Designing a minibinder against an AlpA family phage regulatory protein

The target was an AlpA family phage regulatory protein from Acinetobacter.

Target sequence: MSPQDPNIYKRLLERDYWRICQLATTAEHKERIYKTSKGLERRIKARPPSVGILPLGRSTIYDLVRKGEMPAPVRLSERVSAWRTADLIEWLESKQ

Starting binder sequence: GLTEDEEEEMRLFREIMREIRQVVIDAIENMNDATSRREARRIFRETMSLLSSFFPQMNYPGRRILRGYMRFVRNLYNRTLRRLQ

Predicted complex (target, then binder):
């Protein structure tokens, strides 16, 4: 496991809370086009990459939380949850 | 209730799974229509390439399902080869 990048702490301290869309990094999913035997063209939709502060995908983050390997987010409202910066810092410190 | 982020995650998962199912459905039709072992091999390779491309987008349960579909396609391919002997 690589040492933690000191710059990540400065970035984390820019906010008090981080939503999943700000934390997660998702890889580009490129468009794929293929043809069926009947000549019909099918398109598998492209999905643009998203770069969050962590090198982990959305589903990976939720899996780690479920397993207790990452801090759980706090509920900020009925429809919004986010991770506290302090909890994320503590978590990253525990990895090293 | 679900948060906005959880709702978006579920929407994306359903969309991706629908695309996966369509690839498998097309593979069934394409293999049924294949008239040579060379054609069947091409369909198999392309189908597996398409399915493999979904792995980076999947969580653990999704990857299990995707591996199951890939096994199904391999079995379909083997049956097709036997038909085309």
């Amino acid at each position: 496991m690589s040492p933690q990048d000191p710059n990540i702490y400065k970035r984390l301290l820019e906010r008090d809370y981080w939503r999943i869309c700000q934390l997660a990094t998702t890889a580009e999913h490129k468009e794929r086009i293929y043809k069926t035997s009947k000549g019909l063209e099918r398109r598998i939709k492209a999905r643009p990459p998203s770069v969050g502060i962590l090198p982990l995908g959305r589903s990976t983050i939720y899996d780690l939380v479920r397993k207790g390997e990452m801090p759980a987010p706090v509920r900020l409202s009925e429809r919004v949850s986010a991770w506290r910066t302090a909890d994320l810092i503590e978590w990253l410190e525990s990895k090293q | 209730g679900l948060t906005e982020d959880e709702e978006e995650e579920m929407r994306l998962f359903r969309e991706i799974m629908r695309e996966i199912r369509q690839v498998v459905i097309d593979a069934i039709e394409n293999m049924n229509d294949a008239t040579s072992r060379r054609e069947a091999r091409r369909i198999f390779r392309e189908t597996m390439s398409l399915l493999s491309s979904f792995f980076p987008q999947m969580n653990y349960p999704g990857r299990r399902i995707l591996r199951g579909y890939m096994r199904f396609v391999r079995n379909l391919y083997n049956r097709t080869l036997r038909r085309l002997q």

Every structure and binding outcome described here was predicted by computation, and none was measured.

Step 1. The substitutions E7D+E8Y, early in the binder's first helix, made the modelled interaction weaker. Glu7 had formed a salt bridge with target Arg79, while Glu8 had no steady partner. The variant could not be placed reliably on the target. Aspartate keeps the charge but is one methylene shorter, so it may have fallen short of the arginine, although replacing the neighbouring acid with a bulky tyrosine could also have been responsible.

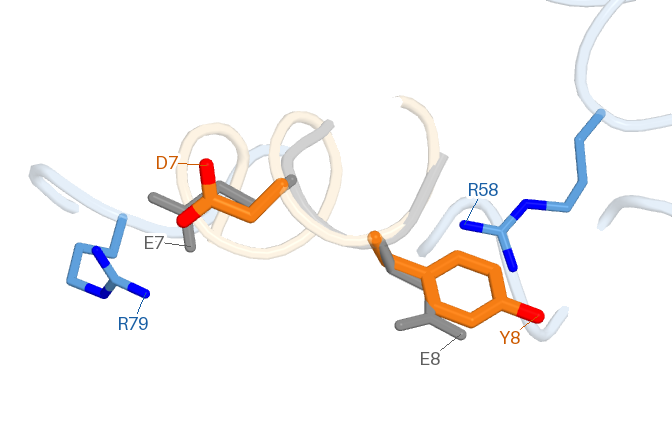
E7D+E8Y with target Arg58 and Arg79; in the close-ups, old side chains are gray, new ones orange and target residues blue. The close-ups each come from a single predicted structure, whose polar contacts are dashed; the description keeps to bonds found in a majority of the models.

Step 2. With E4D+E29D, both in helix 1, the modelled interaction became much weaker. Binder Glu4 had paired with target Arg19 and Arg79 and shared a backbone hydrogen bond with the latter, while Glu29 had paired with target Lys38. No dependable binding geometry emerged for the variant. Since both substitutions preserved charge, shorter reach or aspartate's lower helix propensity was the likelier cause.

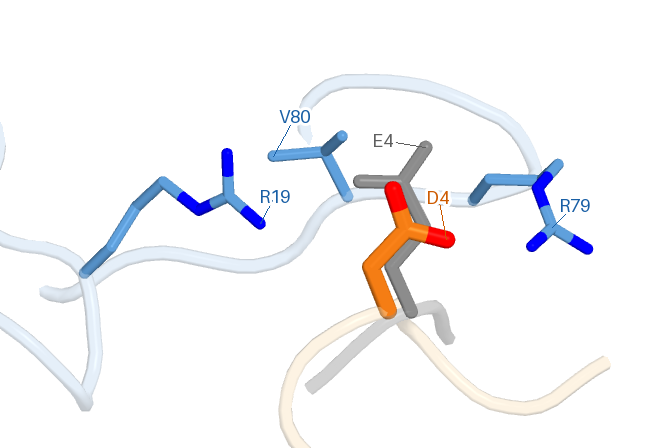
E4D, shown with target Arg19, Arg79 and Val80.

Step 3. D5W+Q57S changed helices 1 and 2, and the modelled interaction weakened. Binder Asp5 had made a salt bridge to target Arg19 and rested against Ile20, and binder Gln57 had leaned on target His29. The new contacts were uncertain. Tryptophan cannot replace an ion pair and serine offers little packing surface, so either could have contributed.

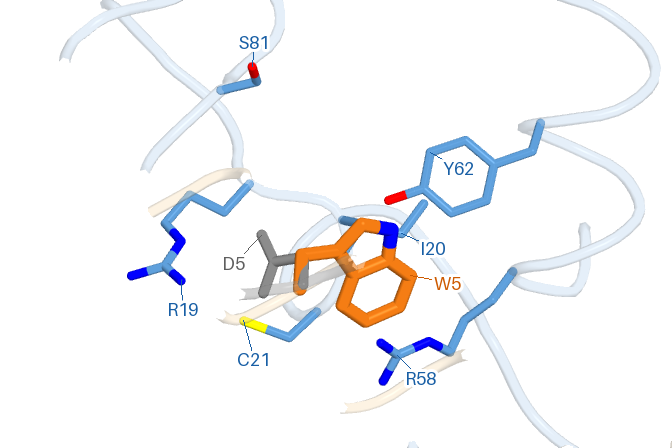
D5W among target residues including Arg19, Ile20, Cys21 and Arg58.

Step 4. Combining D5E+L50I gave a weaker modelled interaction. Leu50, in binder helix 2, had nestled against target Arg32, Tyr34 and Ile44, while Asp5 had paired with target Arg19. The prediction did not settle on a position for this variant. Both changes looked conservative, but glutamate carries its charge farther out, and isoleucine branches next to the backbone, which alters its shape and suits a helix less well.

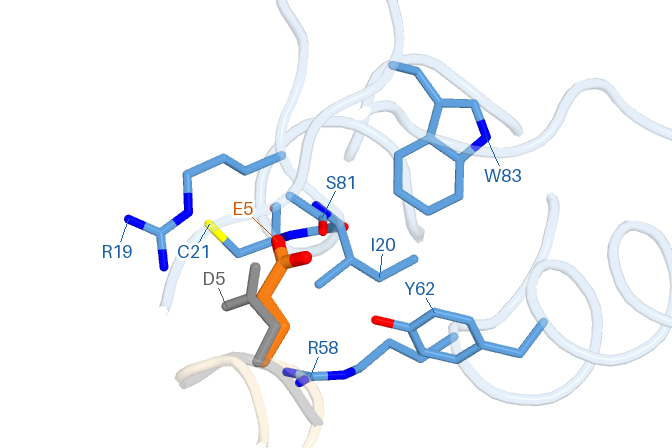
D5E with nearby target residues, including Arg19, Ile20, Arg58 and Tyr62.

Step 5. N59D, in the loop after binder helix 2, made the modelled interaction stronger. Both asparagine and aspartate only grazed target Ser59, so direct contacts did not explain the gain. The two side chains are nearly the same size, and the added negative charge may simply have suited a target surface rich in arginine and lysine. N59D was carried forward.

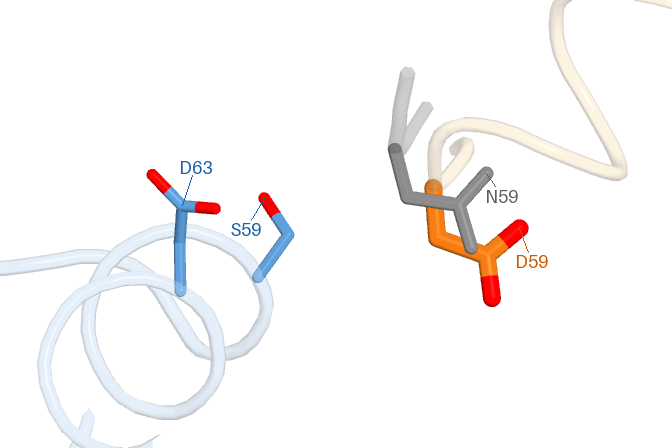
N59D in the binder, with target Ser59 and Asp63.

Step 6. After E19F+Q22E, in the middle of helix 1, the modelled interaction was weaker than in the best design so far. Binder Glu19 had hydrogen-bonded to the backbone of target Lys45 and formed a salt bridge with Arg47, while binder Gln22 had lain against target Arg42. The variant's placement was unreliable. Phenylalanine could supply neither polar contact of Glu19, a plausible cost, though the two substitutions were not separated.

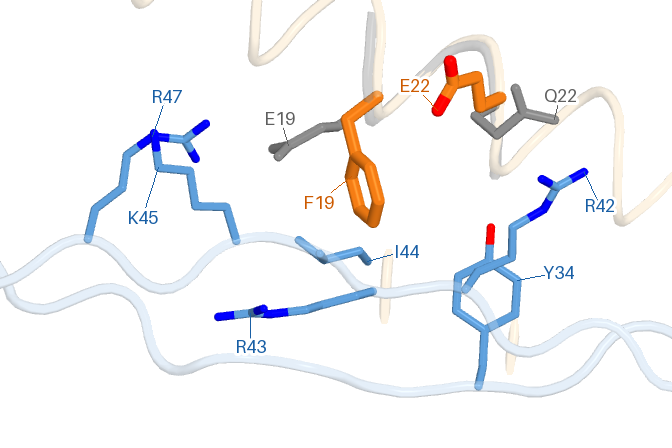
E19F+Q22E beside target Tyr34, Arg42, Ile44, Lys45 and Arg47.

Step 7. E9M+L50I, in helices 1 and 2, weakened the modelled interaction. Methionine removed the charge with which binder Glu9 had engaged target Arg58, and isoleucine reshaped the side chain facing target Arg32, Tyr34 and Ile44. No trustworthy arrangement of the complex was obtained. L50I had now appeared in two weaker variants, but each time alongside another potentially costly change.

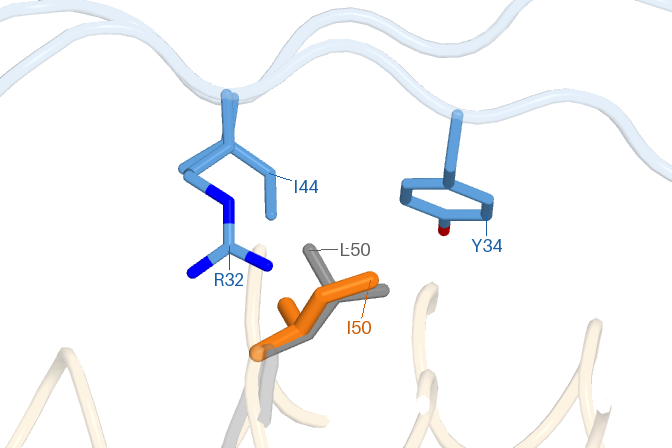
L50I facing target Arg32, Tyr34 and Ile44.

Step 8. The pair Q57L+P61F, in helices 2 and 3, left the modelled interaction far weaker. In the best design so far, Gln57 hydrogen-bonded to target His29 and Arg47, whereas Pro61 had no lasting contact. The variant's contacts could not be assigned. Leucine resembles glutamine in size but lacks its amide, so lost hydrogen bonds were one possible explanation, and an altered backbone after removal of the proline was another.

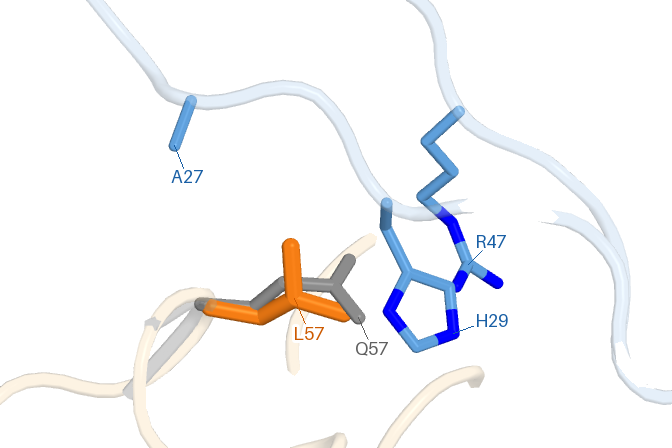
Q57L with target Ala27, His29 and Arg47.

Step 9. When E15Y+D26P was introduced into helix 1, the modelled interaction weakened sharply. Binder Glu15 had formed salt bridges with target Lys45 and Arg47. Binder Asp26 had hydrogen-bonded to target Tyr34, touched Thr36 and paired with Arg42. The variant had no well-defined position on the target. Both acids were gone, and proline, which lacks a backbone amide hydrogen, probably also disturbed the main binding helix.

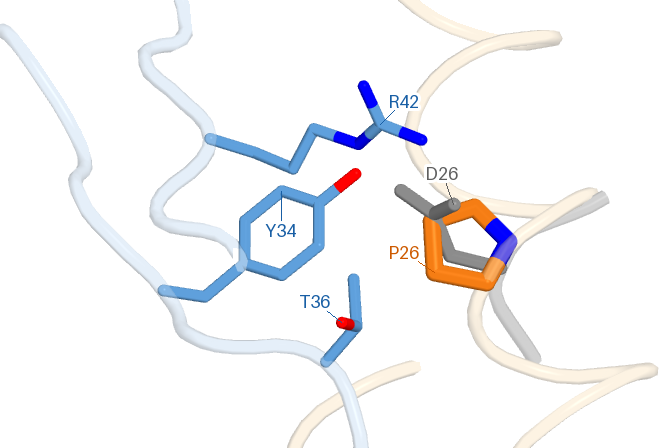
D26P next to target Tyr34, Thr36 and Arg42.

Step 10. L2F+T3N, in the binder's N-terminal loop, produced a much weaker modelled interaction. Leu2 had merely brushed target Glu78 and Arg79, but Thr3 had sat against target Arg75, Arg79 and Val80. With no reliable geometry for the variant, the cause remained open. Asparagine may have fitted less well than the compact, branched threonine, or the phenylalanine ring may have been hard to accommodate.

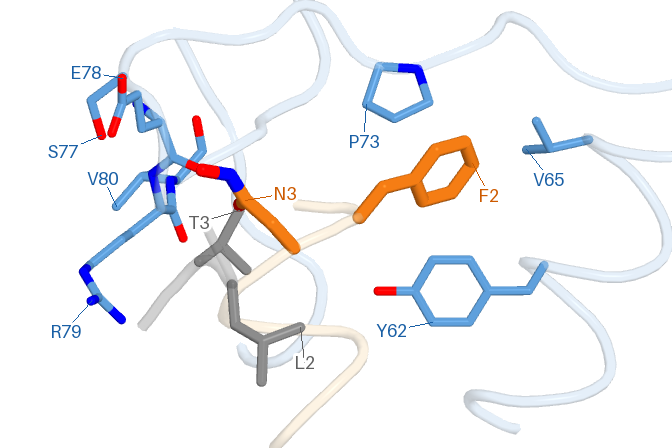
L2F+T3N with target residues including Glu78, Arg79 and Val80.

Step 11. With M10E+N30D, both in helix 1, the modelled interaction grew stronger. Binder Asn30 had touched target Thr36 and hydrogen-bonded to the side chain and backbone of Ser37. Asp30 kept these contacts and added packing against Ser37, while binder Asp33 lost its hold on that serine. Neither methionine nor glutamate at position 10 had a steady partner at this stage. The gain may have come from the closer fit at Ser37, the added negative charge, or both. The two substitutions were kept.

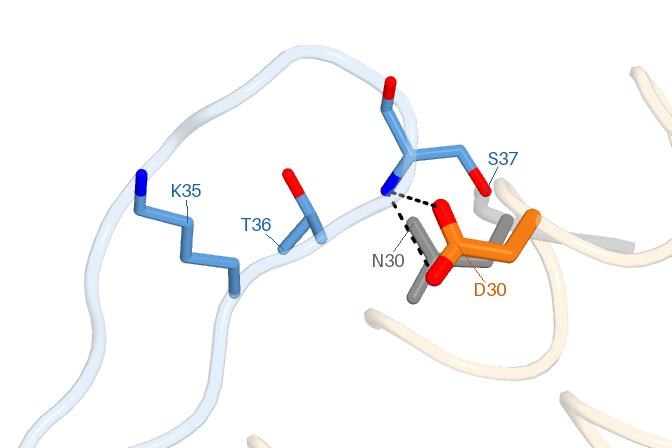
N30D alongside target Lys35, Thr36 and Ser37.

Step 12. L50I+Q57K, both in helix 2, made the modelled interaction much weaker. Binder Leu50 had rested on target Arg32 and Tyr34, and Gln57 had hydrogen-bonded to target His29 and Arg47. Where the variant would sit was unclear. Lysine cannot accept a hydrogen bond as glutamine does, and it would bring positive charge toward Arg47. All three replacements of Gln57 had accompanied losses, which suggested a role for its amide without isolating it.

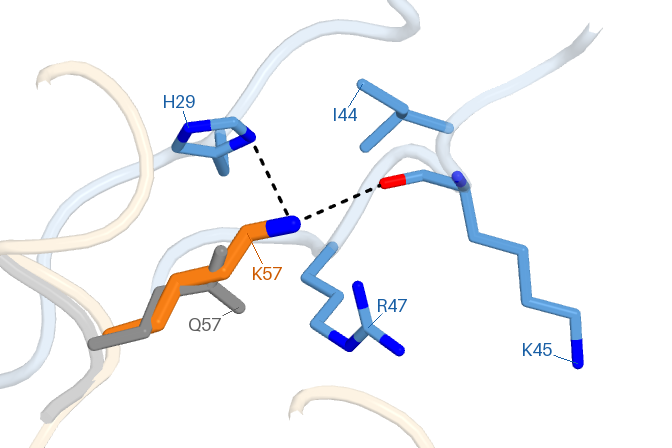
Q57K with target His29, Ile44, Lys45 and Arg47.

Step 13. Following E4Y+Q22E in helix 1, the modelled interaction became far weaker. Tyrosine removed the charge that had linked binder Glu4 to target Arg19 and Arg79, and glutamate replaced the Gln22 that lay against target Arg42. No new contacts could be established with confidence. Together with step 2, this hinted that position 4 needed both charge and length in this pose, although Q22E had also been part of an earlier loss.

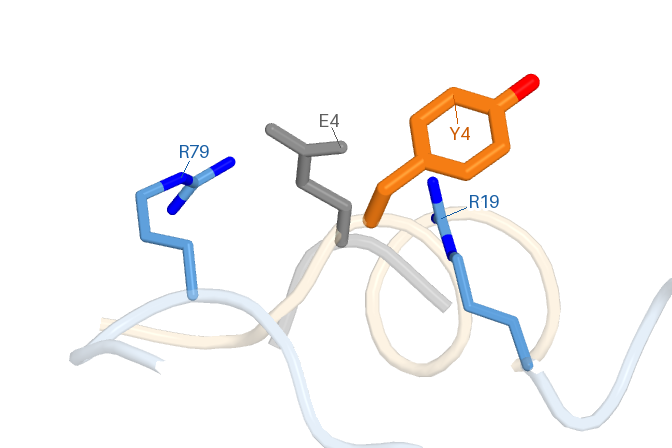
E4Y, drawn with target Arg19 and Arg79.

Step 14. P56D+P61F replaced prolines in helices 2 and 3, and the modelled interaction strengthened. Neither proline had made steady contact, whereas Asp56 hydrogen-bonded to target Ser59 and Phe61 lay against target Arg79, whose flat, charged group can suit an aromatic ring. The binder also shifted. Its Asp5 gained a salt bridge to target Arg15, and its Glu6 and Glu9 settled against target Arg19 and Cys21, respectively. In exchange, binder Gly1 released target Arg75, and Thr3 left target Arg79 and Val80. Both substitutions were carried forward. Neither could be credited alone, but the result suggested that Q57L had been the main liability in step 8.

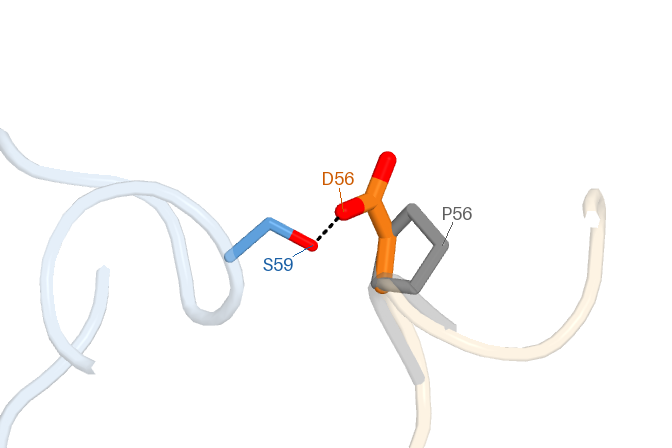
P56D beside target Ser59.

Step 15. The single substitution F55R, in helix 2, greatly weakened the modelled interaction. Old and new side chains alike only skimmed target Ser59, so local contacts did not account for the loss. Elsewhere, binder Glu10 lost a salt bridge it had by now acquired with target Arg19. That binder Leu50 gained contact with target Ile44, and binder Arg64 no longer sat close to target Arg75, did not compensate. Phenylalanine may have supported the binder's own fold, or another positive charge may have been unwelcome near this basic target.

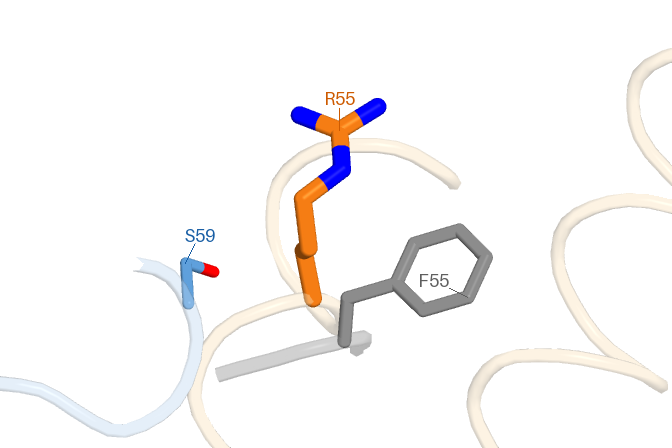
F55R, shown with target Ser59.

Step 16. E10Q, alone in helix 1, led to a weaker modelled interaction. In the best design so far, Glu10 formed salt bridges with target Arg19 and Arg79, but glutamine found no steady partner. The binder shifted and recovered earlier contacts through Gly1, Thr3 and Glu4, while losing those that Asp5, Glu6 and Glu9 had gained in step 14. Because glutamine has nearly the shape of glutamate without its charge, the comparison suggested that this charge helped hold the newer pose.

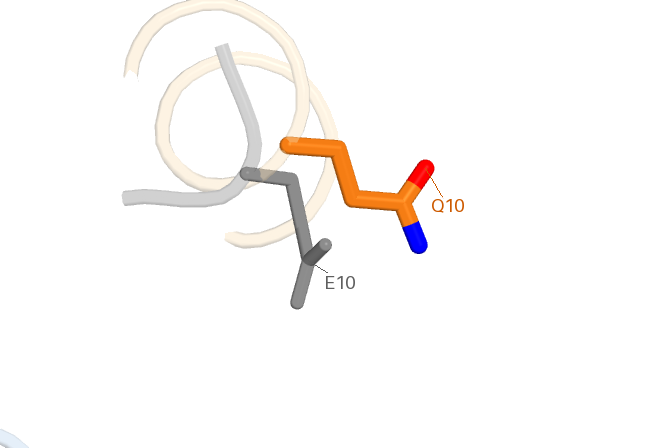
E10Q, with no target residue near enough to be drawn.

Step 17. For E10M+L50F, in helices 1 and 2, the modelled interaction came out far weaker. Binder Met10 still touched target Arg79 but could not keep the salt bridges to it and Arg19. Binder Phe50 retained leucine's contacts with target Arg32 and Tyr34 and also reached Ile44, and binder Ser53 gained a hydrogen bond to target Arg32. Additional contacts thus did not guarantee improvement. Step 16 made the lost charge a likely contributor, while the effect of the larger ring remained unresolved.

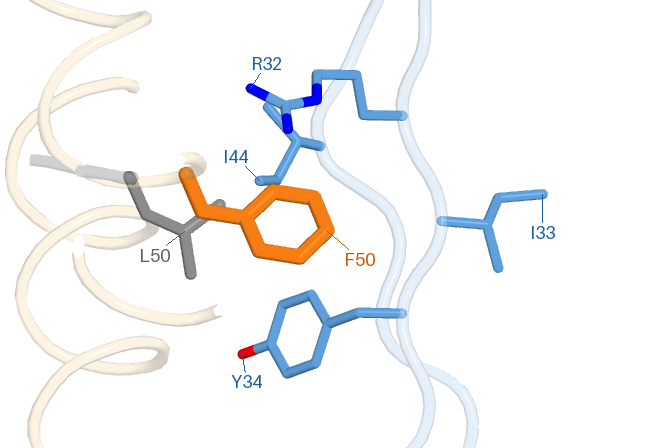
L50F with target Arg32, Ile33, Tyr34 and Ile44.

The best design overall came from step 14 and carried M10E+N30D+P56D+N59D+P61F. Its modelled interaction was much stronger than that of the starting design, and its interface was predicted with confidence.

Final binder sequence: GLTEDEEEEERLFREIMREIRQVVIDAIEDMNDATSRREARRIFRETMSLLSSFFDQMDYFGRRILRGYMRFVRNLYNRTLRRLQ

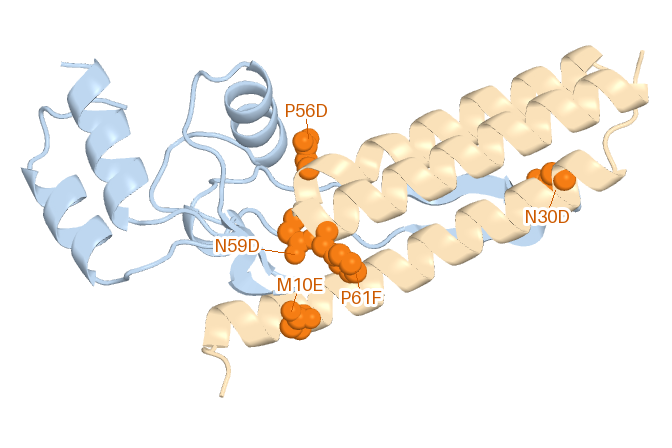
The whole final complex, with the target pale blue, the binder pale orange and side chains that differ from the start as orange spheres.

The predictions favored an acidic binder face against this basic target, and every retained step added negative charge. Helix 1 carried much of the interface. Its Asp5, Glu6, Glu9 and Glu10 engaged a group of target arginines comprising Arg15, Arg19, Arg58 and Arg79. Farther along, binder Glu15 and Glu19 met target Lys45 and Arg47, while binder Asp26, Asp30 and Asp33 met the target stretch from Tyr34 to Arg42. The clearest evidence for acids came from the single substitutions at binder positions 10 and 59, although the latter hardly contacted the target.

Beyond charge, the favored binder had leucine at position 50 against target Arg32 and Tyr34, with nonpolar Val23 and Phe54 covering target Tyr34 and Ile44. It offered hydrogen bonds from Asp56 to target Ser59 and from Gln57 to target His29, and the rings of Tyr60 and Phe61 to target Tyr62 and Arg79. These preferences rested on paired substitutions or on modelled contacts alone, so they were less certain.

The predictions argued most directly against neutralizing binder Glu10 or replacing Phe55 with arginine. More tentatively, they disfavored shortening or removing salt-bridging acids, putting proline within helix 1, altering the N-terminal loop in the earlier pose, and exchanging Leu50 or Gln57, even for side chains of similar size.